# Fitting a nanobody to a helical face of a DUF2019 protein

A methionine, flanked by a phenylalanine and a glutamate on the same helix, stands out at this site on a DUF2019 domain-containing protein from Bacillales. The binder is a nanobody (VHH). Every structure and outcome here is a prediction, with no affinity measurements behind it.

Target sequence: MEINNLVENCIKSAIEFGVATYEAGESARKRNHLYDKNFKNFKTLKSLGSKGIDELEKLLEHSSDYVKYSAATHLLSVKEEKAKMVLNRLVSKPKGFGFNVDMLIIEWDQGNLREYLG

Starting nanobody: QVQLQESGGGSVQAGGSLTLSCAASGYTSSIYVIGWFRQAPGKENEGVAAINTGGGTTTYADSVKGRFTISRDNAKDTVYLRMNSLKPEDTAIYYCASLTLDPSSGIISRYWGQGTQVTVSS

Modelled complex:
């Protein structure tokens, strides 16, 4: 397993899901498939331990907001302050995407996601 | 597997009312947040309203505040969007989406329903 290929897959899946969902208006079946693919990619990257976490932190500065969102989501349990700083900036983005980011922050702040994202 | 099914869409004249339902099935964990989103032809996806599973937190887009009400019925695993004083600009496909925990894999899933059309004529 080569970490650079996994990072590249994470970038691709995050953009593909974001575009399909918030820009292209793809079918529910396609949106849900792309979500699952993207979630699995980022979870796999995180599972590599400190090397995976370092790569996720680099992705917080990616040019794509969809990549930033996915990286920040998977960093909440280990780099909470840094992850929330990125997510809070994303809440102001176009209505559907920013609204979705706000929903994630609400659930995290209520303590509901910590056991699953940790 | 988790499924979300919207219902209650249809055609109505401006000033009318509709109630949308989002029924969740096939899950083995609590639904934490359910949100309604809409997309009109040629426009970006827009968040409309959301309610957490605990029921204590609701959120509305500015464009629907005072006209739309989100609620839930835990006995039926269903979330409702009551839409009053409908306007032509409310015309869109309405989708529900949920952030659902999958206890068997520990994965947080965000699933989208198929959508239901709402058409408001002037």
């Amino acid at each position: 397993m080569e970490i650079n290929n996994l990072v590249e897959n994470c970038i691709k899946s995050a953009i593909e899901f974001g575009v399909a969902t918030y820009e292209a208006g793809e079918s529910a079946r396609k949106r849900n498939h792309l979500y699952d693919k993207n979630f699995k990619n980022f979870k796999t990257l995180k599972s590599l331990g400190s090397k995976g976490i370092d790569e996720l932190e680099k992705l917080l500065e990616h040019s794509s907001d969809y990549v930033k969102y996915s990286a920040a989501t998977h960093l909440l349990s280990v780099k909470e302050e840094k992850a929330k700083m990125v997510l809070n900036r994303l809440v102001s983005k176009p209505k559907g995407f920013g609204f979705n980011v706000d929903m994630l922050i609400i659930e995290w702040d209520q303590g509901n996601l910590r056991e699953y994202l940790g | 597997q988790v499924q979300l099914q919207e219902s209650g869409g249809g055609s109505v004249q401006a000033g009318g009312s509709l109630t949308l339902s989002c029924a969740a099935s096939g899950y083995t964990s609590s639904i934490y947040v359910i949100g309604w989103f809409r997309q009109a032809p040629g426009k970006e996806n827009e968040g409309v309203a959301a309610i957490n599973t605990g029921g204590g937190t609701t959120t509305y887009a500015d464009s629907v505040k005072g006209r739309f009400t989100i609620s839930r019925d835990n006995a039926k695993d269903t979330v409702y969007l009551r839409m009053n004083s409908l306007k032509p600009e409310d015309t869109a496909i309405y989708y529900c989406a949920s952030l659902t925990l999958d206890p068997s894999s520990g994965i947080i899933s965000r699933y989208w329903g198929q959508g239901t059309q709402v058409t408001v004529s002037s």

Numbering is sequential along each chain, not an antibody scheme. Replacements are always in the binder, and each mutant is compared with the parent sequence, meaning the best design so far.

## 1. Val33→Lys

Val33 in CDR1 rests against the target's Met103 and Glu107. The Lys variant is predicted to behave much like the parent sequence, so Val stays. Lysine keeps both contacts and adds a salt bridge to Glu107, whose benefit may be offset by the cost of confining a long, charged side chain.

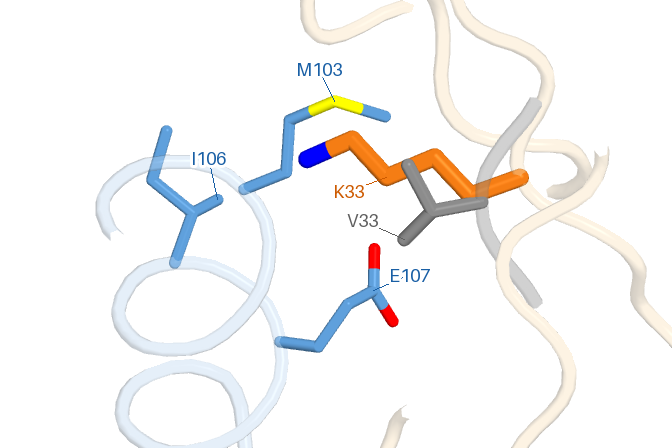
Val33→Lys beside target Met103, Ile106 and Glu107, with the old side chain gray, the new one orange and target residues blue. Here and below, any dashes link polar atoms that lie close in one sampled model; the text goes by what most predictions agree on, which may be fewer bonds.

## 2. Val33→Gly

This replacement removes the side chain lying against target Met103 and Glu107. Honestly, the mutant looks like a large improvement in the prediction, and it becomes the parent sequence. The Gly33 backbone now hydrogen-bonds to Glu107, as do the backbone and side chain of binder Thr53. Removing bulk probably lets the carboxylate reach these donors.

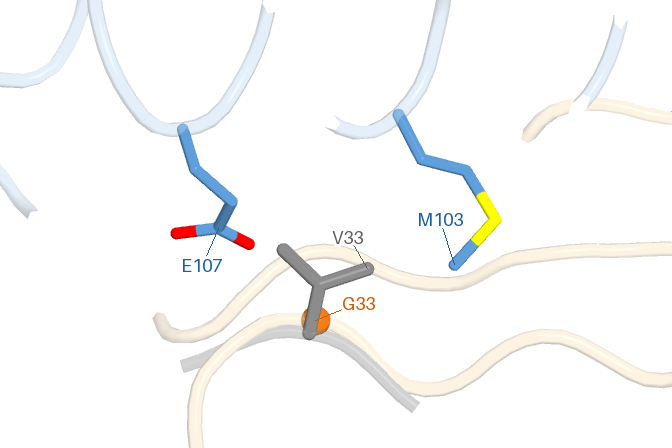
Val33→Gly with target Met103 and Glu107.

## 3. Leu101→Phe

Leu101 in CDR3 only grazes target Tyr116. Phe seems to leave predicted affinity intact and is not kept. The ring makes fuller contact with Tyr116, but that evidently adds little.

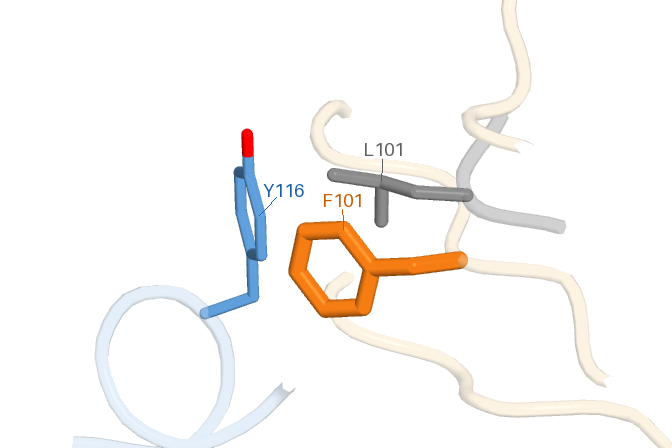
Leu101→Phe with target Tyr116.

## 4. Tyr32→Thr and Gly33→Val

In CDR1, Tyr32 leans on target Asn112 and Leu113, while the Gly33 backbone bonds to Glu107. Placed in the parent sequence, this pair shifts computed binding very unfavorably and is dropped. Thr32 hardly reaches the target, and Val33 returns to Met103 and Glu107 as the backbone bonds from binder positions 33 and 53 disappear. Valine probably crowds the glutamate again, though losing the tyrosine may also matter.

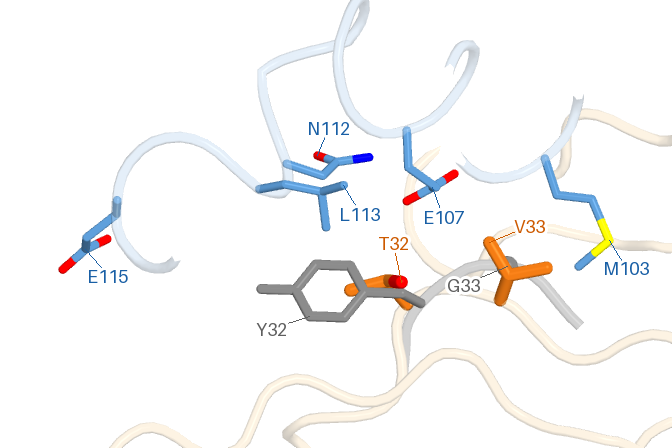
Tyr32→Thr and Gly33→Val with target Met103, Glu107, Asn112 and Leu113.

## 5. Gly33→Trp, Gly35→Tyr and Tyr111→Pro

Gly33 bonds to target Glu107, nearby Gly35 skims Met103, and Tyr111 in CDR3 lies against target Asn32. The variant is modelled as a badly compromised binder and is discarded. Both new rings contact Met103, and Trp33 hydrogen-bonds to Glu107, but framework Phe37 loses target Asn100 and Met103. Pro111 scarcely meets Asn32. The rings may disrupt existing packing, although no single replacement can be blamed.

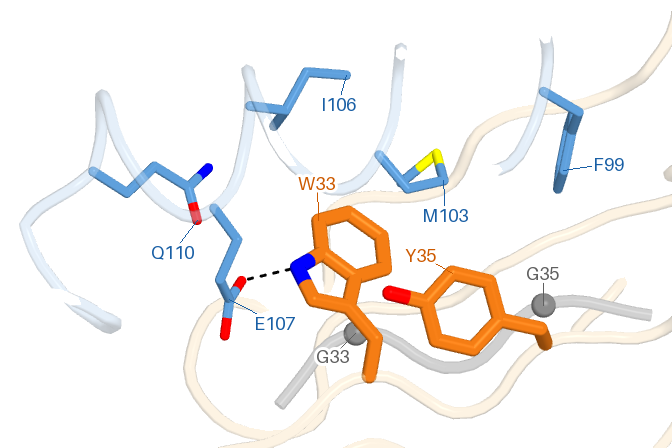
Gly33→Trp and Gly35→Tyr with target Phe99, Met103, Ile106 and Glu107.

## 6. Gly35→Asp

Here Gly35, in faint contact with target Met103, changes alone. The mutant looks like a big step backward in predicted binding, so Gly stays. Asp35 presses against Met103, while binder Phe37 loses target Phe99, Asn100 and Met103. Both added bulk and a charge buried beside hydrophobic residues are plausible causes.

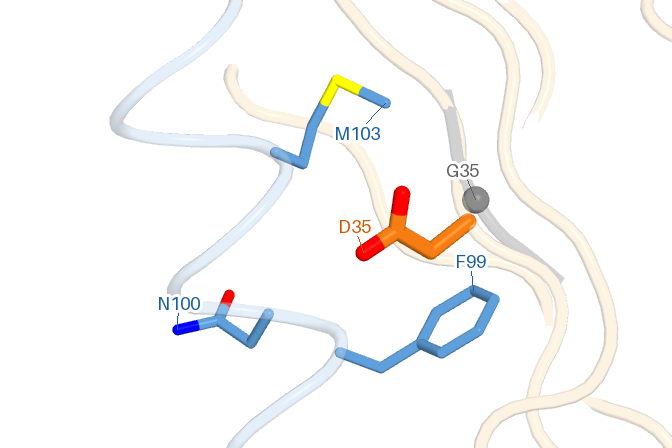
Gly35→Asp with target Phe99, Asn100 and Met103.

## 7. Ala97→Val

Ala97, at the base of CDR3, has only marginal contact with target Met103. Val seems to diminish predicted affinity sharply and is rejected. Its own contact stays marginal, while framework contacts around target Thr21, Tyr22 and Lys95 rearrange. The contacts don't clearly explain so large a loss.

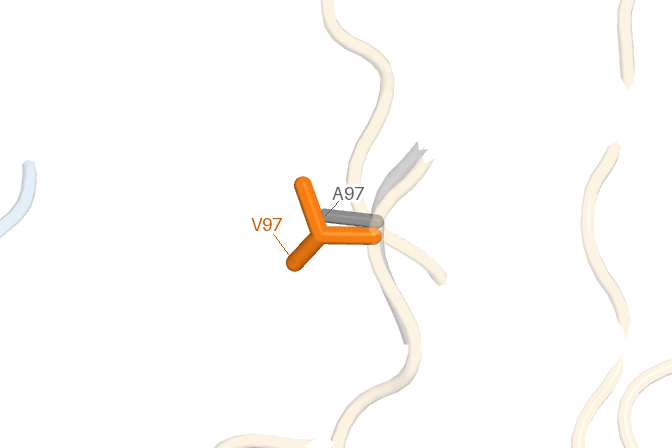
Ala97→Val, with no target residue near enough to draw.

## 8. Leu99→Met, Gly106→Leu and Arg110→Phe

In CDR3, Leu99 meets target Leu113, Gly106 brushes Lys43, and Arg110 lies against Tyr35 while hydrogen-bonding to target Asn100. Together the replacements shift modelled binding unfavorably, and none is kept. Met99 additionally reaches target Leu104, Leu106 contacts little, and Phe110 touches Tyr35 and Asn100 without the hydrogen bond. Losing that polar interaction may contribute, but its effect isn't isolated.

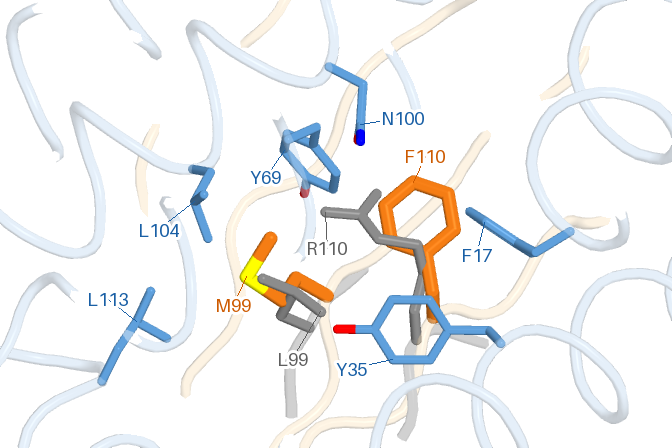
Arg110→Phe and Leu99→Met with target Tyr35, Asn100, Leu104 and Leu113.

## 9. Asn52→Tyr and Gly55→Asp

In CDR2, Asn52 hydrogen-bonds to target Gln110, and Gly55 has no consistent partner. This variant behaves as an improved binder in the prediction, and both replacements carry forward. Tyr52 spreads across target Met103, Ile106 and Glu107, whereas Asp55 merely brushes Gln110. An aromatic ring covering the nonpolar side of that helix is the likeliest explanation, though the two changes arrive together.

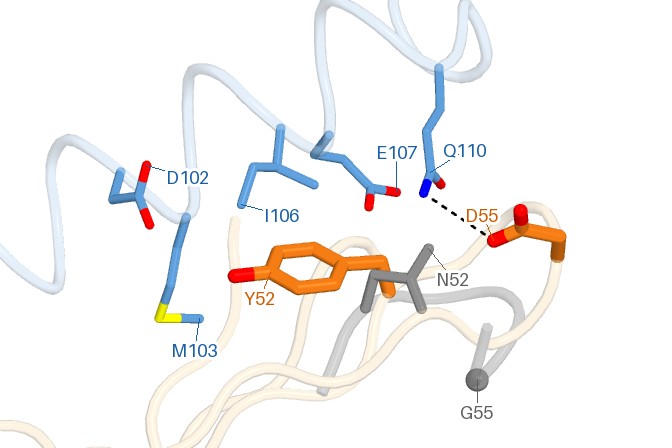
Asn52→Tyr and Gly55→Asp with target Met103, Ile106, Glu107 and Gln110.

## 10. Thr53→Ser and Arg110→Asp

Thr53 in CDR2 bonds to target Glu107 and touches Asn112; Arg110 bonds to target Asn100 and contacts Met103. Honestly, the computed result looks like a step backward, so the parent sequence stands. Ser53 keeps the Glu107 bonds and adds one to Asn112, while Asp110 gives up arginine's partners for target Tyr35. That makes the shorter, oppositely charged residue at 110 the likelier culprit.

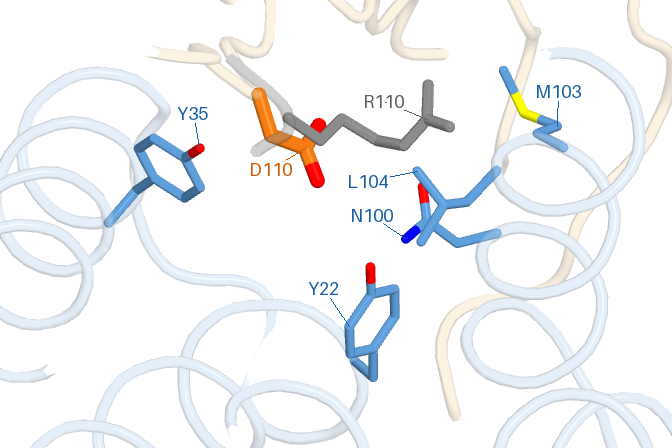
Arg110→Asp with target Tyr35, Asn100 and Met103.

## 11. Ile34→Leu and Thr57→Val

Ile34 in CDR1 hardly contacts target Met103, and Thr57 in CDR2 hydrogen-bonds to Gln110. The pair seems to leave expected affinity about the same and is not adopted. Leu34 remains peripheral, and Val57 lacks the hydroxyl for the Gln110 bond, suggesting that this bond is worth little.

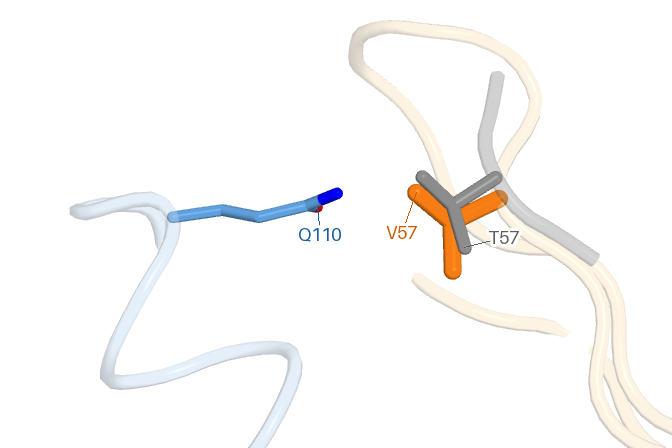
Thr57→Val with target Gln110.

## 12. Asp55→Asn

Asp55 sits just within reach of target Gln110. Asn, placed in the parent sequence, leaves predicted binding where it was, so Asp remains. The contact stays slight, and the charge appears dispensable. Binder Thr53 also loses its bonds to target Glu107 in this model, a warning against treating them as essential.

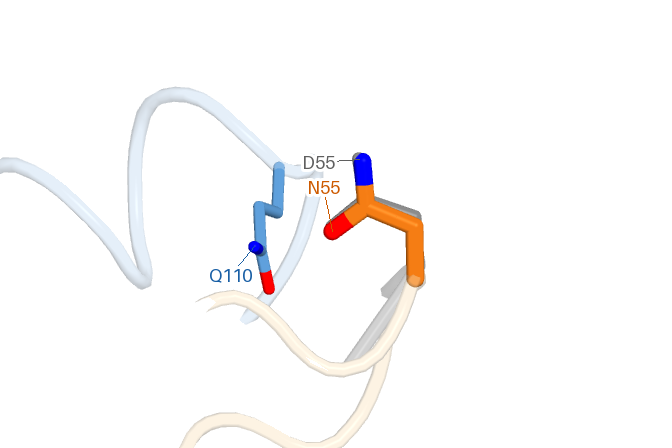
Asp55→Asn with target Gln110.

## 13. Tyr52→Trp

Tyr52 covers target Met103, Ile106 and Glu107. The Trp variant is predicted to be a compromised binder and is set aside. It touches the same residues, but binder Tyr32 loses Glu107 and Leu113, and Thr53 loses its backbone bond to Glu107. The larger ring may nudge the neighboring loops out of place.

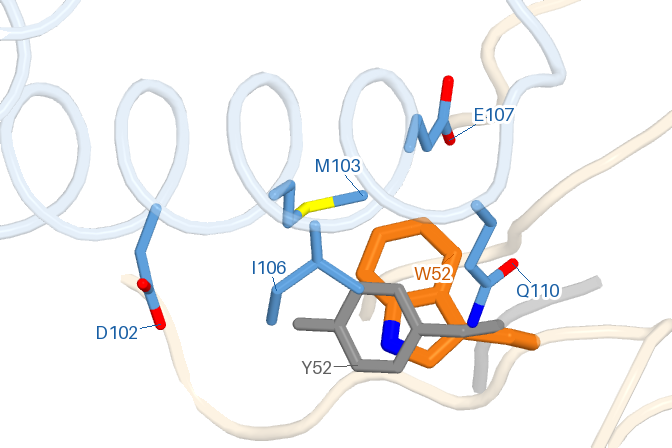
Tyr52→Trp with target Met103, Ile106 and Glu107.

## 14. Thr53→Ser, Thr100→Asn and Ile108→Ser

Thr53 bonds to target Glu107 and touches Asn112; in CDR3, Thr100 skims target Tyr35 and Ile108 rests on Leu113. This mutant looks like an improvement in modelled binding and becomes the parent sequence. Ser53 adds a hydrogen bond to Asn112, binder Asn100 lies against target Tyr116 and bonds to it, and Ser108 has no lasting contact. The new bonds may outweigh the losses, which include binder Arg110's bond to target Asn100, but the credit can't be divided.

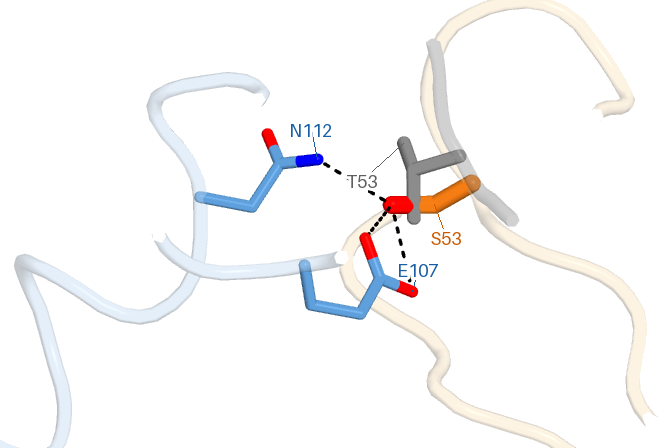
Thr53→Ser with target Glu107 and Asn112.

## 15. Tyr32→Asn, Thr59→Ile and Tyr111→Leu

Tyr32 now grazes target Glu107, and Thr59 in CDR2 skims Phe99, Asp102 and Ile106. Tyr111 contacts target Tyr35 and bonds through its backbone to target Asn32. The combination seems to diminish predicted affinity and is dropped. Binder Asn32 gains a bond to Glu107 and Ile59 settles against Phe99 and Ile106, but Ser53 loses its hydrogen bonds and Leu111 keeps neither of tyrosine's interactions. Those losses presumably exceed the gains.

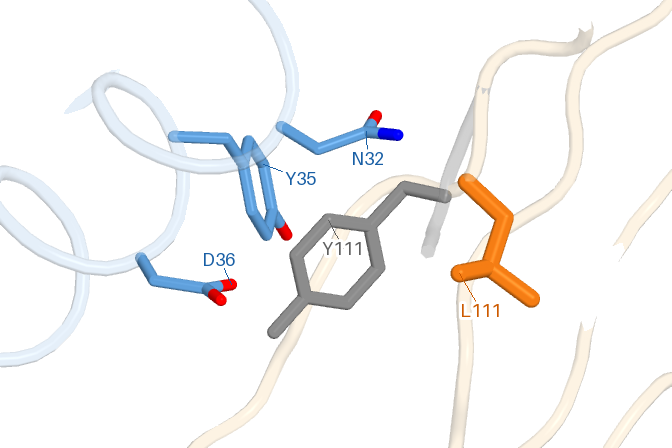
Tyr111→Leu with target Asn32, Tyr35 and Asp36.

## 16. Gly33→Val, Tyr52→Asn and Asn100→Thr

Gly33 bonds to target Glu107, Tyr52 covers the helix around Met103, and binder Asn100 bonds to target Tyr116. Restoring their starting residues shifts computed binding very unfavorably, so the parent sequence stands. Val33 lies against Glu107, Asn52 returns to Gln110, Thr100 disengages, and Ser53 loses its hydrogen bonds. This fits the earlier results without separating the three effects.

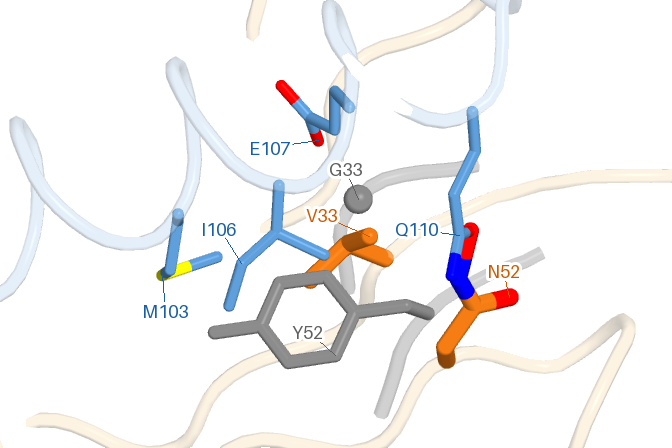
Tyr52→Asn and Gly33→Val with target Met103, Ile106, Glu107 and Gln110.

## What this target wants from a binder

The best design is mutant 14, predicted to bind far better than the start. It carries Val33→Gly, Asn52→Tyr, Thr53→Ser, Gly55→Asp, Thr100→Asn and Ile108→Ser.

Final sequence: QVQLQESGGGSVQAGGSLTLSCAASGYTSSIYGIGWFRQAPGKENEGVAAIYSGDGTTTYADSVKGRFTISRDNAKDTVYLRMNSLKPEDTAIYYCASLNLDPSSGISSRYWGQGTQVTVSS

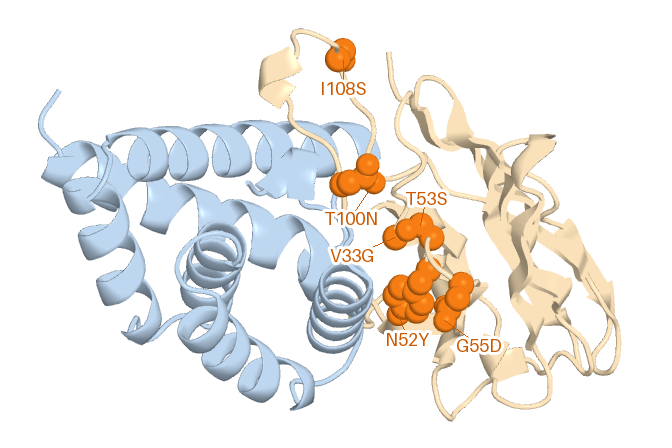
The final complex, with the target pale blue, the binder pale orange and side chains that differ from the start as orange spheres.

The predictions favor a close fit to the target helix bearing Phe99, Met103 and Glu107. The clearest preference is glycine at binder position 33, which lets the backbone meet Glu107. Binder Phe37, Ala50 and Leu99 supply hydrophobic contact around Met103, while framework Asn45, Glu46 and Trp112 engage target Tyr22, Lys95 and Arg31, respectively.

With less certainty, because they arrive in combinations, the predictions favor tyrosine at binder position 52, a small hydroxyl side chain at 53, and asparagine at 100 facing target Tyr116. They also support keeping binder Arg110 and Tyr111, though neither is replaced alone.

They argue against added bulk at binder positions 33, 35 and 97, an acid at 35, and tryptophan at 52. On this surface, an extra contact is predicted to be a poor trade if it disturbs the fit around target Met103 and Glu107.